The target is a HicB family antitoxin from a type II toxin-antitoxin system of Desulfuromonadia, possibly a single domain of it. Its site is a set of strands with neighbouring loops and helices, where hydrophobic side chains sit among mostly acidic ones.

Target sequence: MSTYRYPYSITCDEAGFYLVKFPDLHGAATDGKTREEALAEAEDCLAEAVAGYLVRRERVPESTYTDGDAFVSLDPLLATKAALNNAMLDAGLTRTDLAARLGVDEKIVRRLLDPKHQSHIRAVLHAAALLGLKAEVRFERAA

Starting nanobody (VHH): QVQLQESGGGLVQAGGSLRLSCAASGNLFHIFHLGWYRQAPGKEREFVAAINRNGDTNYADSVKGRFTISRDNAKNTVYLQMNSLKPEDTAVYYCASNGGDYWGQGTQVTVSS

Structure prediction before any mutation:
Amino acid sequence: MSTYRYPYSITCDEAGFYLVKFPDLHGAATDGKTREEALAEAEDCLAEAVAGYLVRRERVPESTYTDGDAFVSLDPLLATKAALNNAMLDAGLTRTDLAARLGVDEKIVRRLLDPKHQSHIRAVLHAAALLGLKAEVRFERAA
Amino acid sequence: QVQLQESGGGLVQAGGSLRLSCAASGNLFHIFHLGWYRQAPGKEREFVAAINRNGDTNYADSVKGRFTISRDNAKNTVYLQMNSLKPEDTAVYYCASNGGDYWGQGTQVTVSS
Repeated sequence: MSTYRYPYSITCDEAGFYLVKFPDLHGAATDGKTREEALAEAEDCLAEAVAGYLVRRERVPESTYTDGDAFVSLDPLLATKAALNNAMLDAGLTRTDLAARLGVDEKIVRRLLDPKHQSHIRAVLHAAALLGLKAEVRFERAA
Repeated sequence: QVQLQESGGGLVQAGGSLRLSCAASGNLFHIFHLGWYRQAPGKEREFVAAINRNGDTNYADSVKGRFTISRDNAKNTVYLQMNSLKPEDTAVYYCASNGGDYWGQGTQVTVSS
């Protein structure tokens, strides 16, 4: 079961800047002048790091999140695209293979996997369901 | 894998000005801020000023209003404009990334009375 909560660390250095790092994602880090500003940048930082994996057609790393970790949740549409990407890689399927299963042109599949394309989340979920994925959405009160 | 090269130090009379430069080269992907630190003989190194990617700045109280840090993203270079220099500003000035991940070799600033 994949989760798209990524744990982070935050530290303040002698220069007074706050540095946020996501250990599960290569090079995913950002900073801010205050703790709040650094954390506000962290969502975009996480999204850009994941988007990089999708552009390179690489497997998005699994989160090591455990109960009690400080975390950032990935944008739901991008998380769905990451799940589809990883399911295709795990199954050894090309974009052409998935297009054939969906009965669509390969360009449609390319857009479903494109981190910058504003796909309807239902379309991405439908493609993921063909690969045997079931999705859950969980809401929790912000701390 | 990151190199920081300071320049612009020298001898100046009190009340004068100097501009220090720190040119960064190598793999800069993980550099989130650059800053200046100084160490006078027999004293501990102290923070002077820093600037991050967004242009946010922090200054030590002892230099506020006299020193200005700035950056040129095209040149990967950070500048420290030092105005109204005092003899107590005499030190070796070091450029450092992320509060100490990488350090330059330092440039001497001497302020004569």

Nothing here is measured in a lab: structures and outcomes alike are computed predictions. Numbering runs sequentially along each chain, without an antibody scheme.

At the start, binder H33, A50, N52 and D56 gather around target F17, while binder F32 covers target L19, A29, T30 and D31. The binder's framework meets target E14 and A15. Each candidate mutates the current lead, the best binder so far.

## Candidate 1

Problem: True or false: I51F + N58F costs the binder some predicted binding.

Solution: True, and the predicted loss is large. In CDR2, I51 only grazes target F17, while N58 hydrogen-bonds to the backbone of target A15. The mutant has no reliable pose. Phenylalanine cannot make that bond and may crowd the site, but neither mutation can be blamed alone.

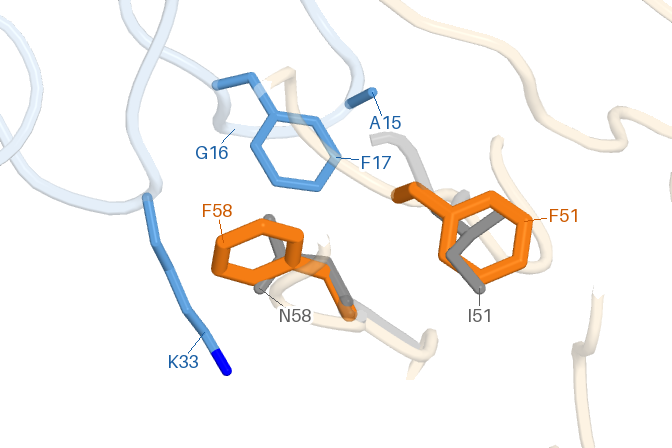
I51F + N58F overlaid on the lead's pose near target A15, G16, F17 and K33, with old side chains gray, new ones orange and target residues blue. Each close-up shows one of several predicted models, with close polar atoms joined by dashes; the text counts only contacts that most of the models share.

## Candidate 2

Problem: What's the verdict on D56E?

Solution: Neutral, with predicted binding about the same. In CDR2, D56 rests against target F17 and K33, close to the like-charged target E37. Glutamate gives up the F17 contact but keeps both other neighbours, so preserving the charge may be enough. The lead keeps D56.

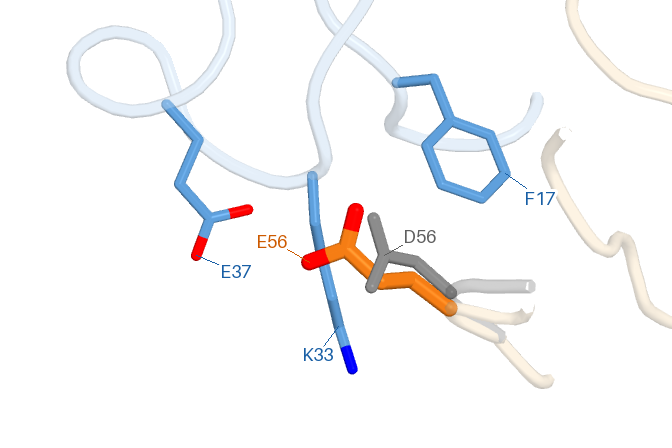
D56E beside target F17, K33 and E37.

## Candidate 3

Problem: How is N52F expected to bind relative to the current lead?

Solution: Binding is expected to be greatly impaired. In CDR2, N52 lies against target F17 and hydrogen-bonds to target D31. The mutant cannot be placed with confidence. A bulky ring with no hydrogen-bond donor probably suits this acidic neighbour poorly.

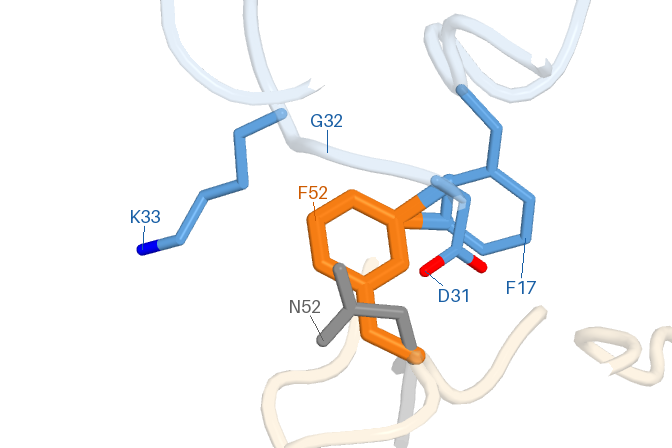
N52F with target F17, D31, G32 and K33.

## Candidate 4

Problem: Would N52L + D56S tighten or loosen the modelled grip?

Solution: Loosen it, by prediction. Binder L52 touches target F17, D31, G32 and K33 but lacks asparagine's hydrogen bond, and binder S56 hardly reaches the target. Binder F32 also leaves target L19. Gains elsewhere, including a bond from binder H33 to target D31, apparently fail to compensate.

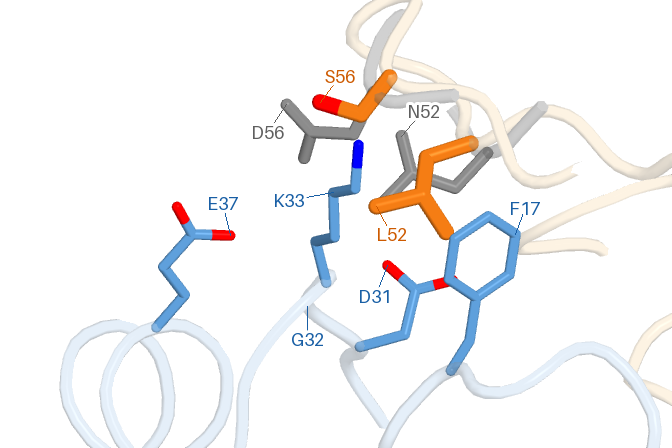
N52L + D56S against target F17, D31, G32, K33 and E37.

## Candidate 5

Problem: Classify predicted binding after D56T as increased, decreased or unchanged.

Solution: Predicted binding is decreased. Threonine still touches target F17 and K33 and removes the like charge near target E37, yet binder N52 loses its hydrogen bond to target D31. Aspartate may help position the loop or attract target K33.

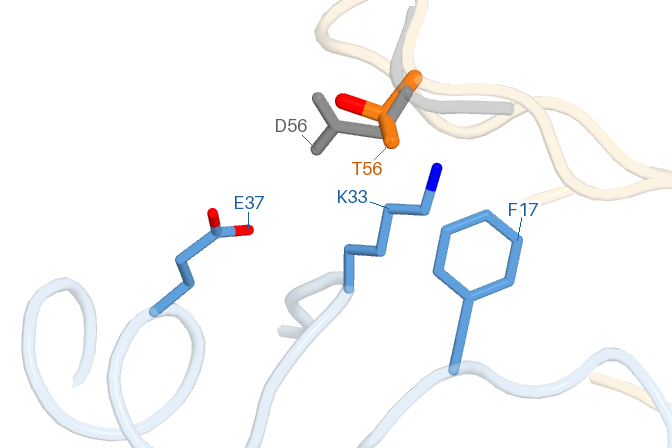
D56T near target F17, K33 and E37.

## Candidate 6

Problem: Describe the change in predicted affinity from D56S + N58L.

Solution: Predicted affinity falls sharply. No trustworthy pose emerges. Serine removes the charge beside target K33, and leucine cannot reproduce binder N58's bond to target A15. Either loss could contribute.

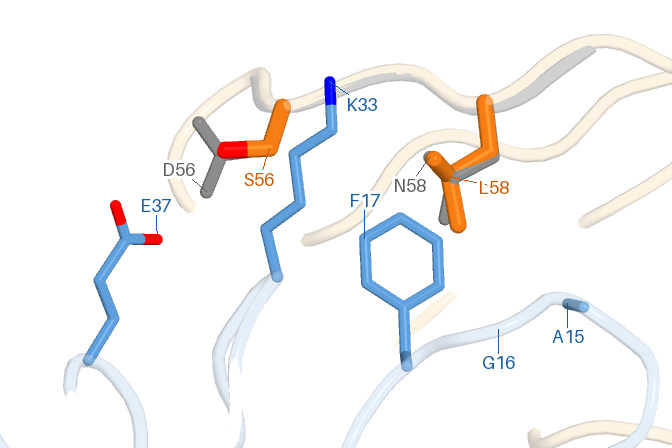
D56S + N58L overlaid on the lead's pose near target A15, F17, K33 and E37.

## Candidate 7

Problem: True or false: F29I + N98S weakens predicted binding.

Solution: False; predicted binding is retained. In CDR1, position 29 loses its faint touch on target G27. In CDR3, S98 skims target D13, as asparagine does, and also L19, while binder G99 gains a backbone hydrogen bond to target D13. These shifts seem to matter little overall, and neither mutation is kept.

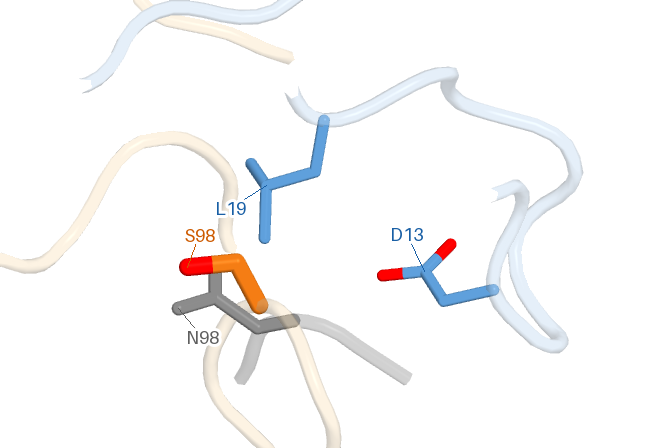
N98S beside target D13 and L19.

## Candidate 8

Problem: What's the verdict on A50M + D56Q?

Solution: Unfavourable, with much weaker predicted binding. Both original CDR2 residues touch target F17, and the mutant's placement is uncertain. Methionine may overfill alanine's space, while glutamine removes the charge near target K33. Their effects cannot be separated here.

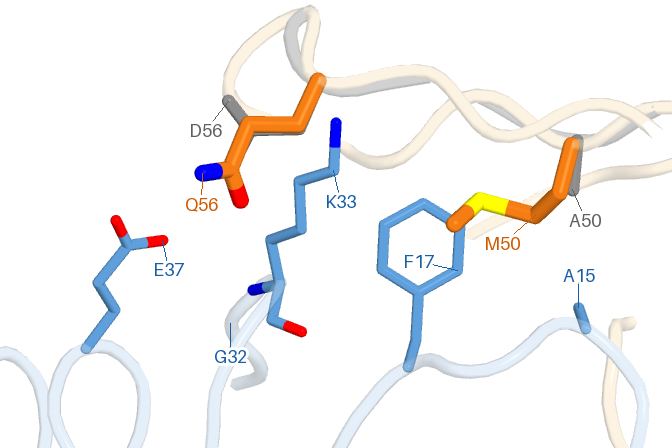
A50M + D56Q overlaid on the lead's pose near target A15, F17, K33 and E37.

## Candidate 9

Problem: Report the expected outcome of H30F + G99L against the current lead.

Solution: Expected binding is severely impaired. H30 in CDR1 rests on target G27, and G99 in CDR3 brushes target D13. Losing histidine's polarity or glycine's compactness and flexibility could matter, but without a dependable pose the contacts cannot say.

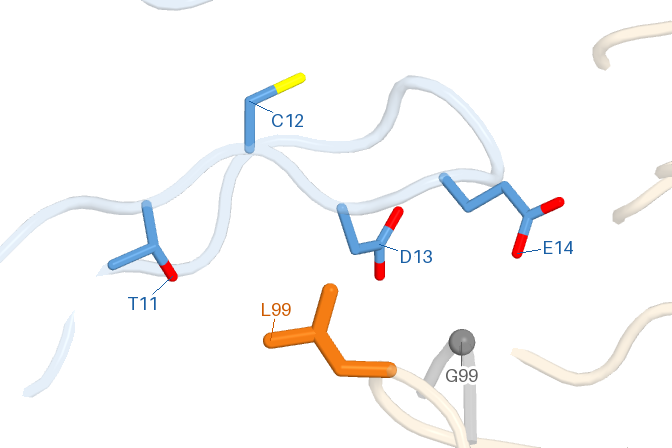
G99L overlaid on the lead's pose by target T11, C12, D13 and E14.

## Candidate 10

Problem: Would A50P + G99A tighten or loosen the grip?

Solution: The modelled grip loosens. Binder A50 contacts target F17 and binder G99 lies at the edge of target D13, but where their replacements sit is unclear. Both mutations restrict the backbone, which may disturb the fit.

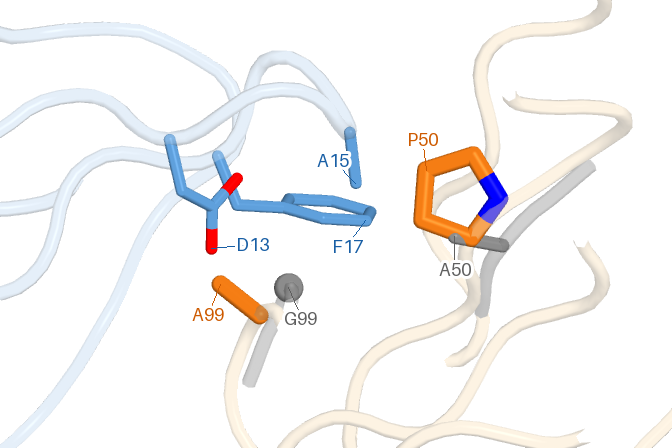
A50P + G99A overlaid on the lead's pose with target D13, A15 and F17.

## Candidate 11

Problem: Is binding increased, decreased or unchanged by F29I + N54S?

Solution: Essentially unchanged, as predicted here. Binder position 29 gives up only a glancing contact with target G27, and position 54 in CDR2 has no lasting contact as either asparagine or serine. The starting design remains the current lead.

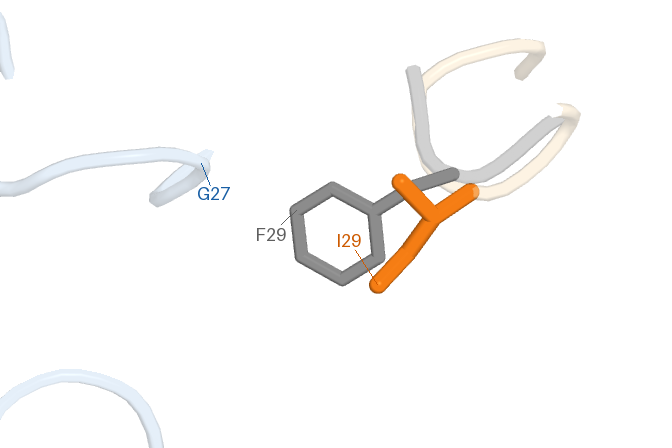
F29I near target G27.

## Candidate 12

Problem: What happens to predicted affinity with F29S + N54R?

Solution: Predicted affinity rises. Binder S29 loses the faint contact with target G27. Where N54 has no steady partner, binder R54 forms a salt bridge with target D31, hydrogen-bonds to its backbone and leans on target E41. A long, positive side chain reaching an acidic patch is the likely explanation, though arginine is not tested alone. Both mutations are carried forward.

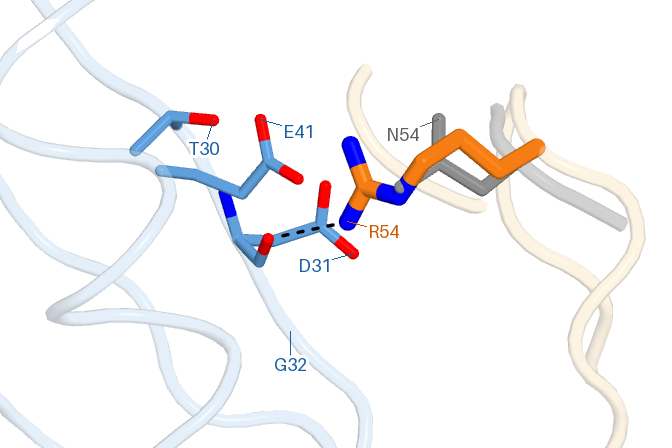
N54R with target T30, D31, G32 and E41.

## Candidate 13

Problem: True or false: F32P costs the current lead some predicted binding.

Solution: False; it gains predicted binding. In CDR1, proline covers the same target residues as phenylalanine: L19, A29, T30 and D31. Binder H33 now touches and hydrogen-bonds to target D31, and binder H30 moves from target G27 to C45. Binder R54 loses its packing against target D31, and binder T57 its backbone bond to target K33. The compact, rigid ring may shape the loop to its neighbours' advantage. F32P joins the lead.

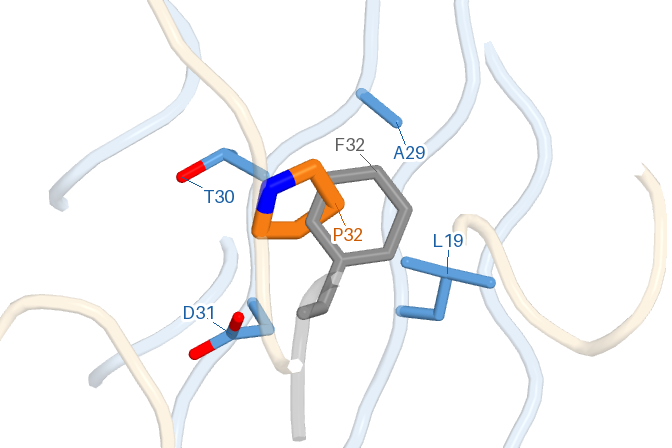
F32P against target L19, A29, T30 and D31.

## Candidate 14

Problem: What's the verdict on P32Y?

Solution: Unfavourable: predicted binding is far weaker. Tyrosine covers the same patch and binder T57 regains its bond, but binder H33 lets go of target D31 and binder H30 of target C45. This reversal suggests that proline helps through loop shape, in a way neither aromatic residue can. P32 stays.

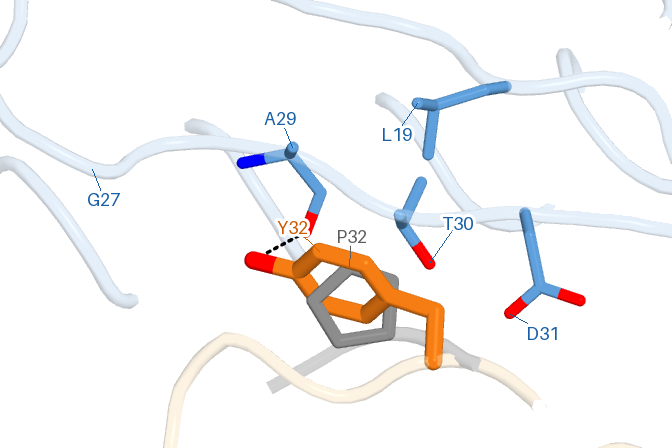
P32Y against target L19, G27, A29, T30 and D31.

## Candidate 15

Problem: How should A50F compare with the current lead?

Solution: Binding is expected to be much poorer. In CDR2, phenylalanine keeps alanine's contact with target F17 and adds target A15, yet binder H30 loses target C45. The ring may wedge the surfaces apart, so extra local contact need not mean a better fit.

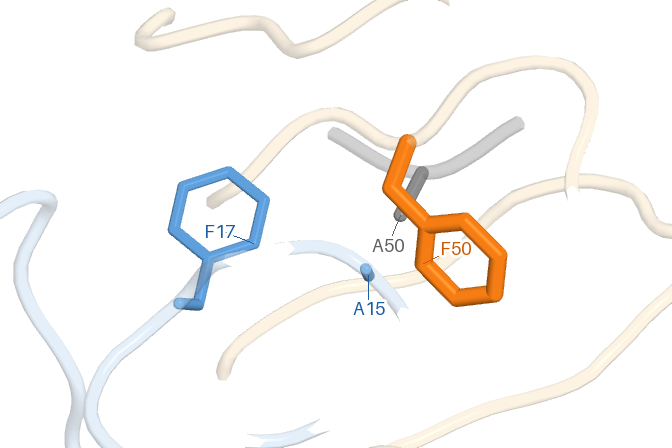
A50F beside target A15 and F17.

## Candidate 16

Problem: Would S29Y tighten or loosen the modelled grip?

Solution: Neither, most likely. Binder S29 scarcely reaches target E48, whereas tyrosine lies against target E48 and A49 and hydrogen-bonds to target R56. Meanwhile binder H33 loses its bond to target D31, perhaps cancelling the gain. The lead keeps S29.

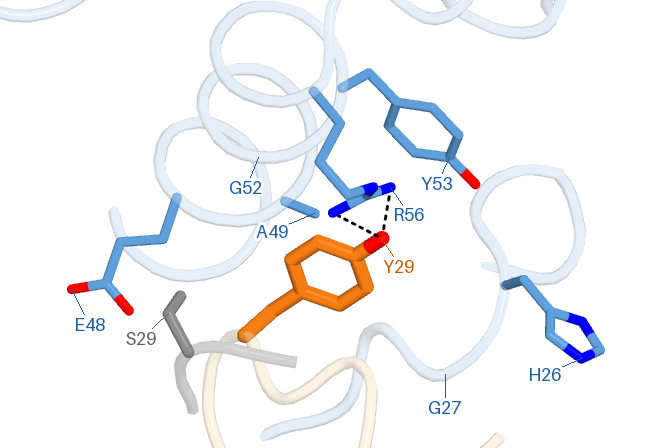
S29Y among target residues including E48, A49 and R56.

## What the target wants

The best design is candidate 13, carrying F29S + F32P + N54R. It is predicted to bind far better than the start, with moderate confidence in the modelled interface.

Final sequence: QVQLQESGGGLVQAGGSLRLSCAASGNLSHIPHLGWYRQAPGKEREFVAAINRRGDTNYADSVKGRFTISRDNAKNTVYLQMNSLKPEDTAVYYCASNGGDYWGQGTQVTVSS

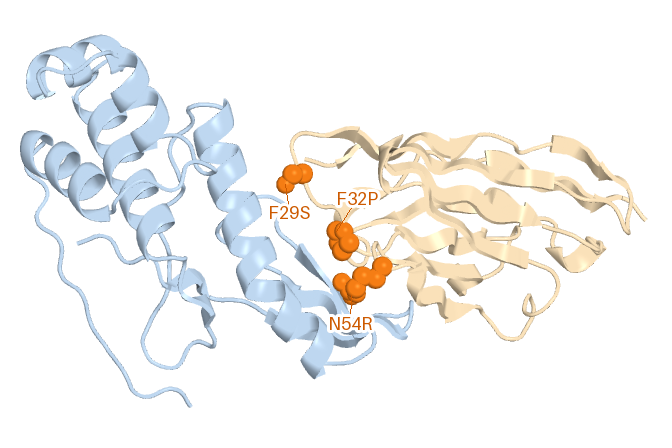
The final complex, with the target pale blue, the binder pale orange and the side chains of F29S + F32P + N54R as orange spheres.

The predictions favour a close fit around target F17 and polar partners for target D31. In the binder's CDR2, that means small A50, hydrogen-bonding N52 and long, positive R54, which finally forms salt bridges with target D31 and E41. Binder position 56 appears to prefer an acid beside target K33, despite nearby E37. Binder N58, bonded to the backbone of target A15, seems worth keeping, although it is only mutated alongside other positions.

In CDR1, the predictions favour compact P32 on the target's strands, with H33 bonding to target D13 and D31. Binder position 29 tolerates varied side chains. Framework Y37 and F47 meet target E14, and CDR3's D101 pairs with target K21, but these positions are untested.

The predictions argue against aromatic bulk at binder positions 32, 50 and 52, and against trading CDR2's hydrogen bonds for hydrophobic contact. Enlarging binder G99 also looks risky, on the weaker evidence of paired mutations.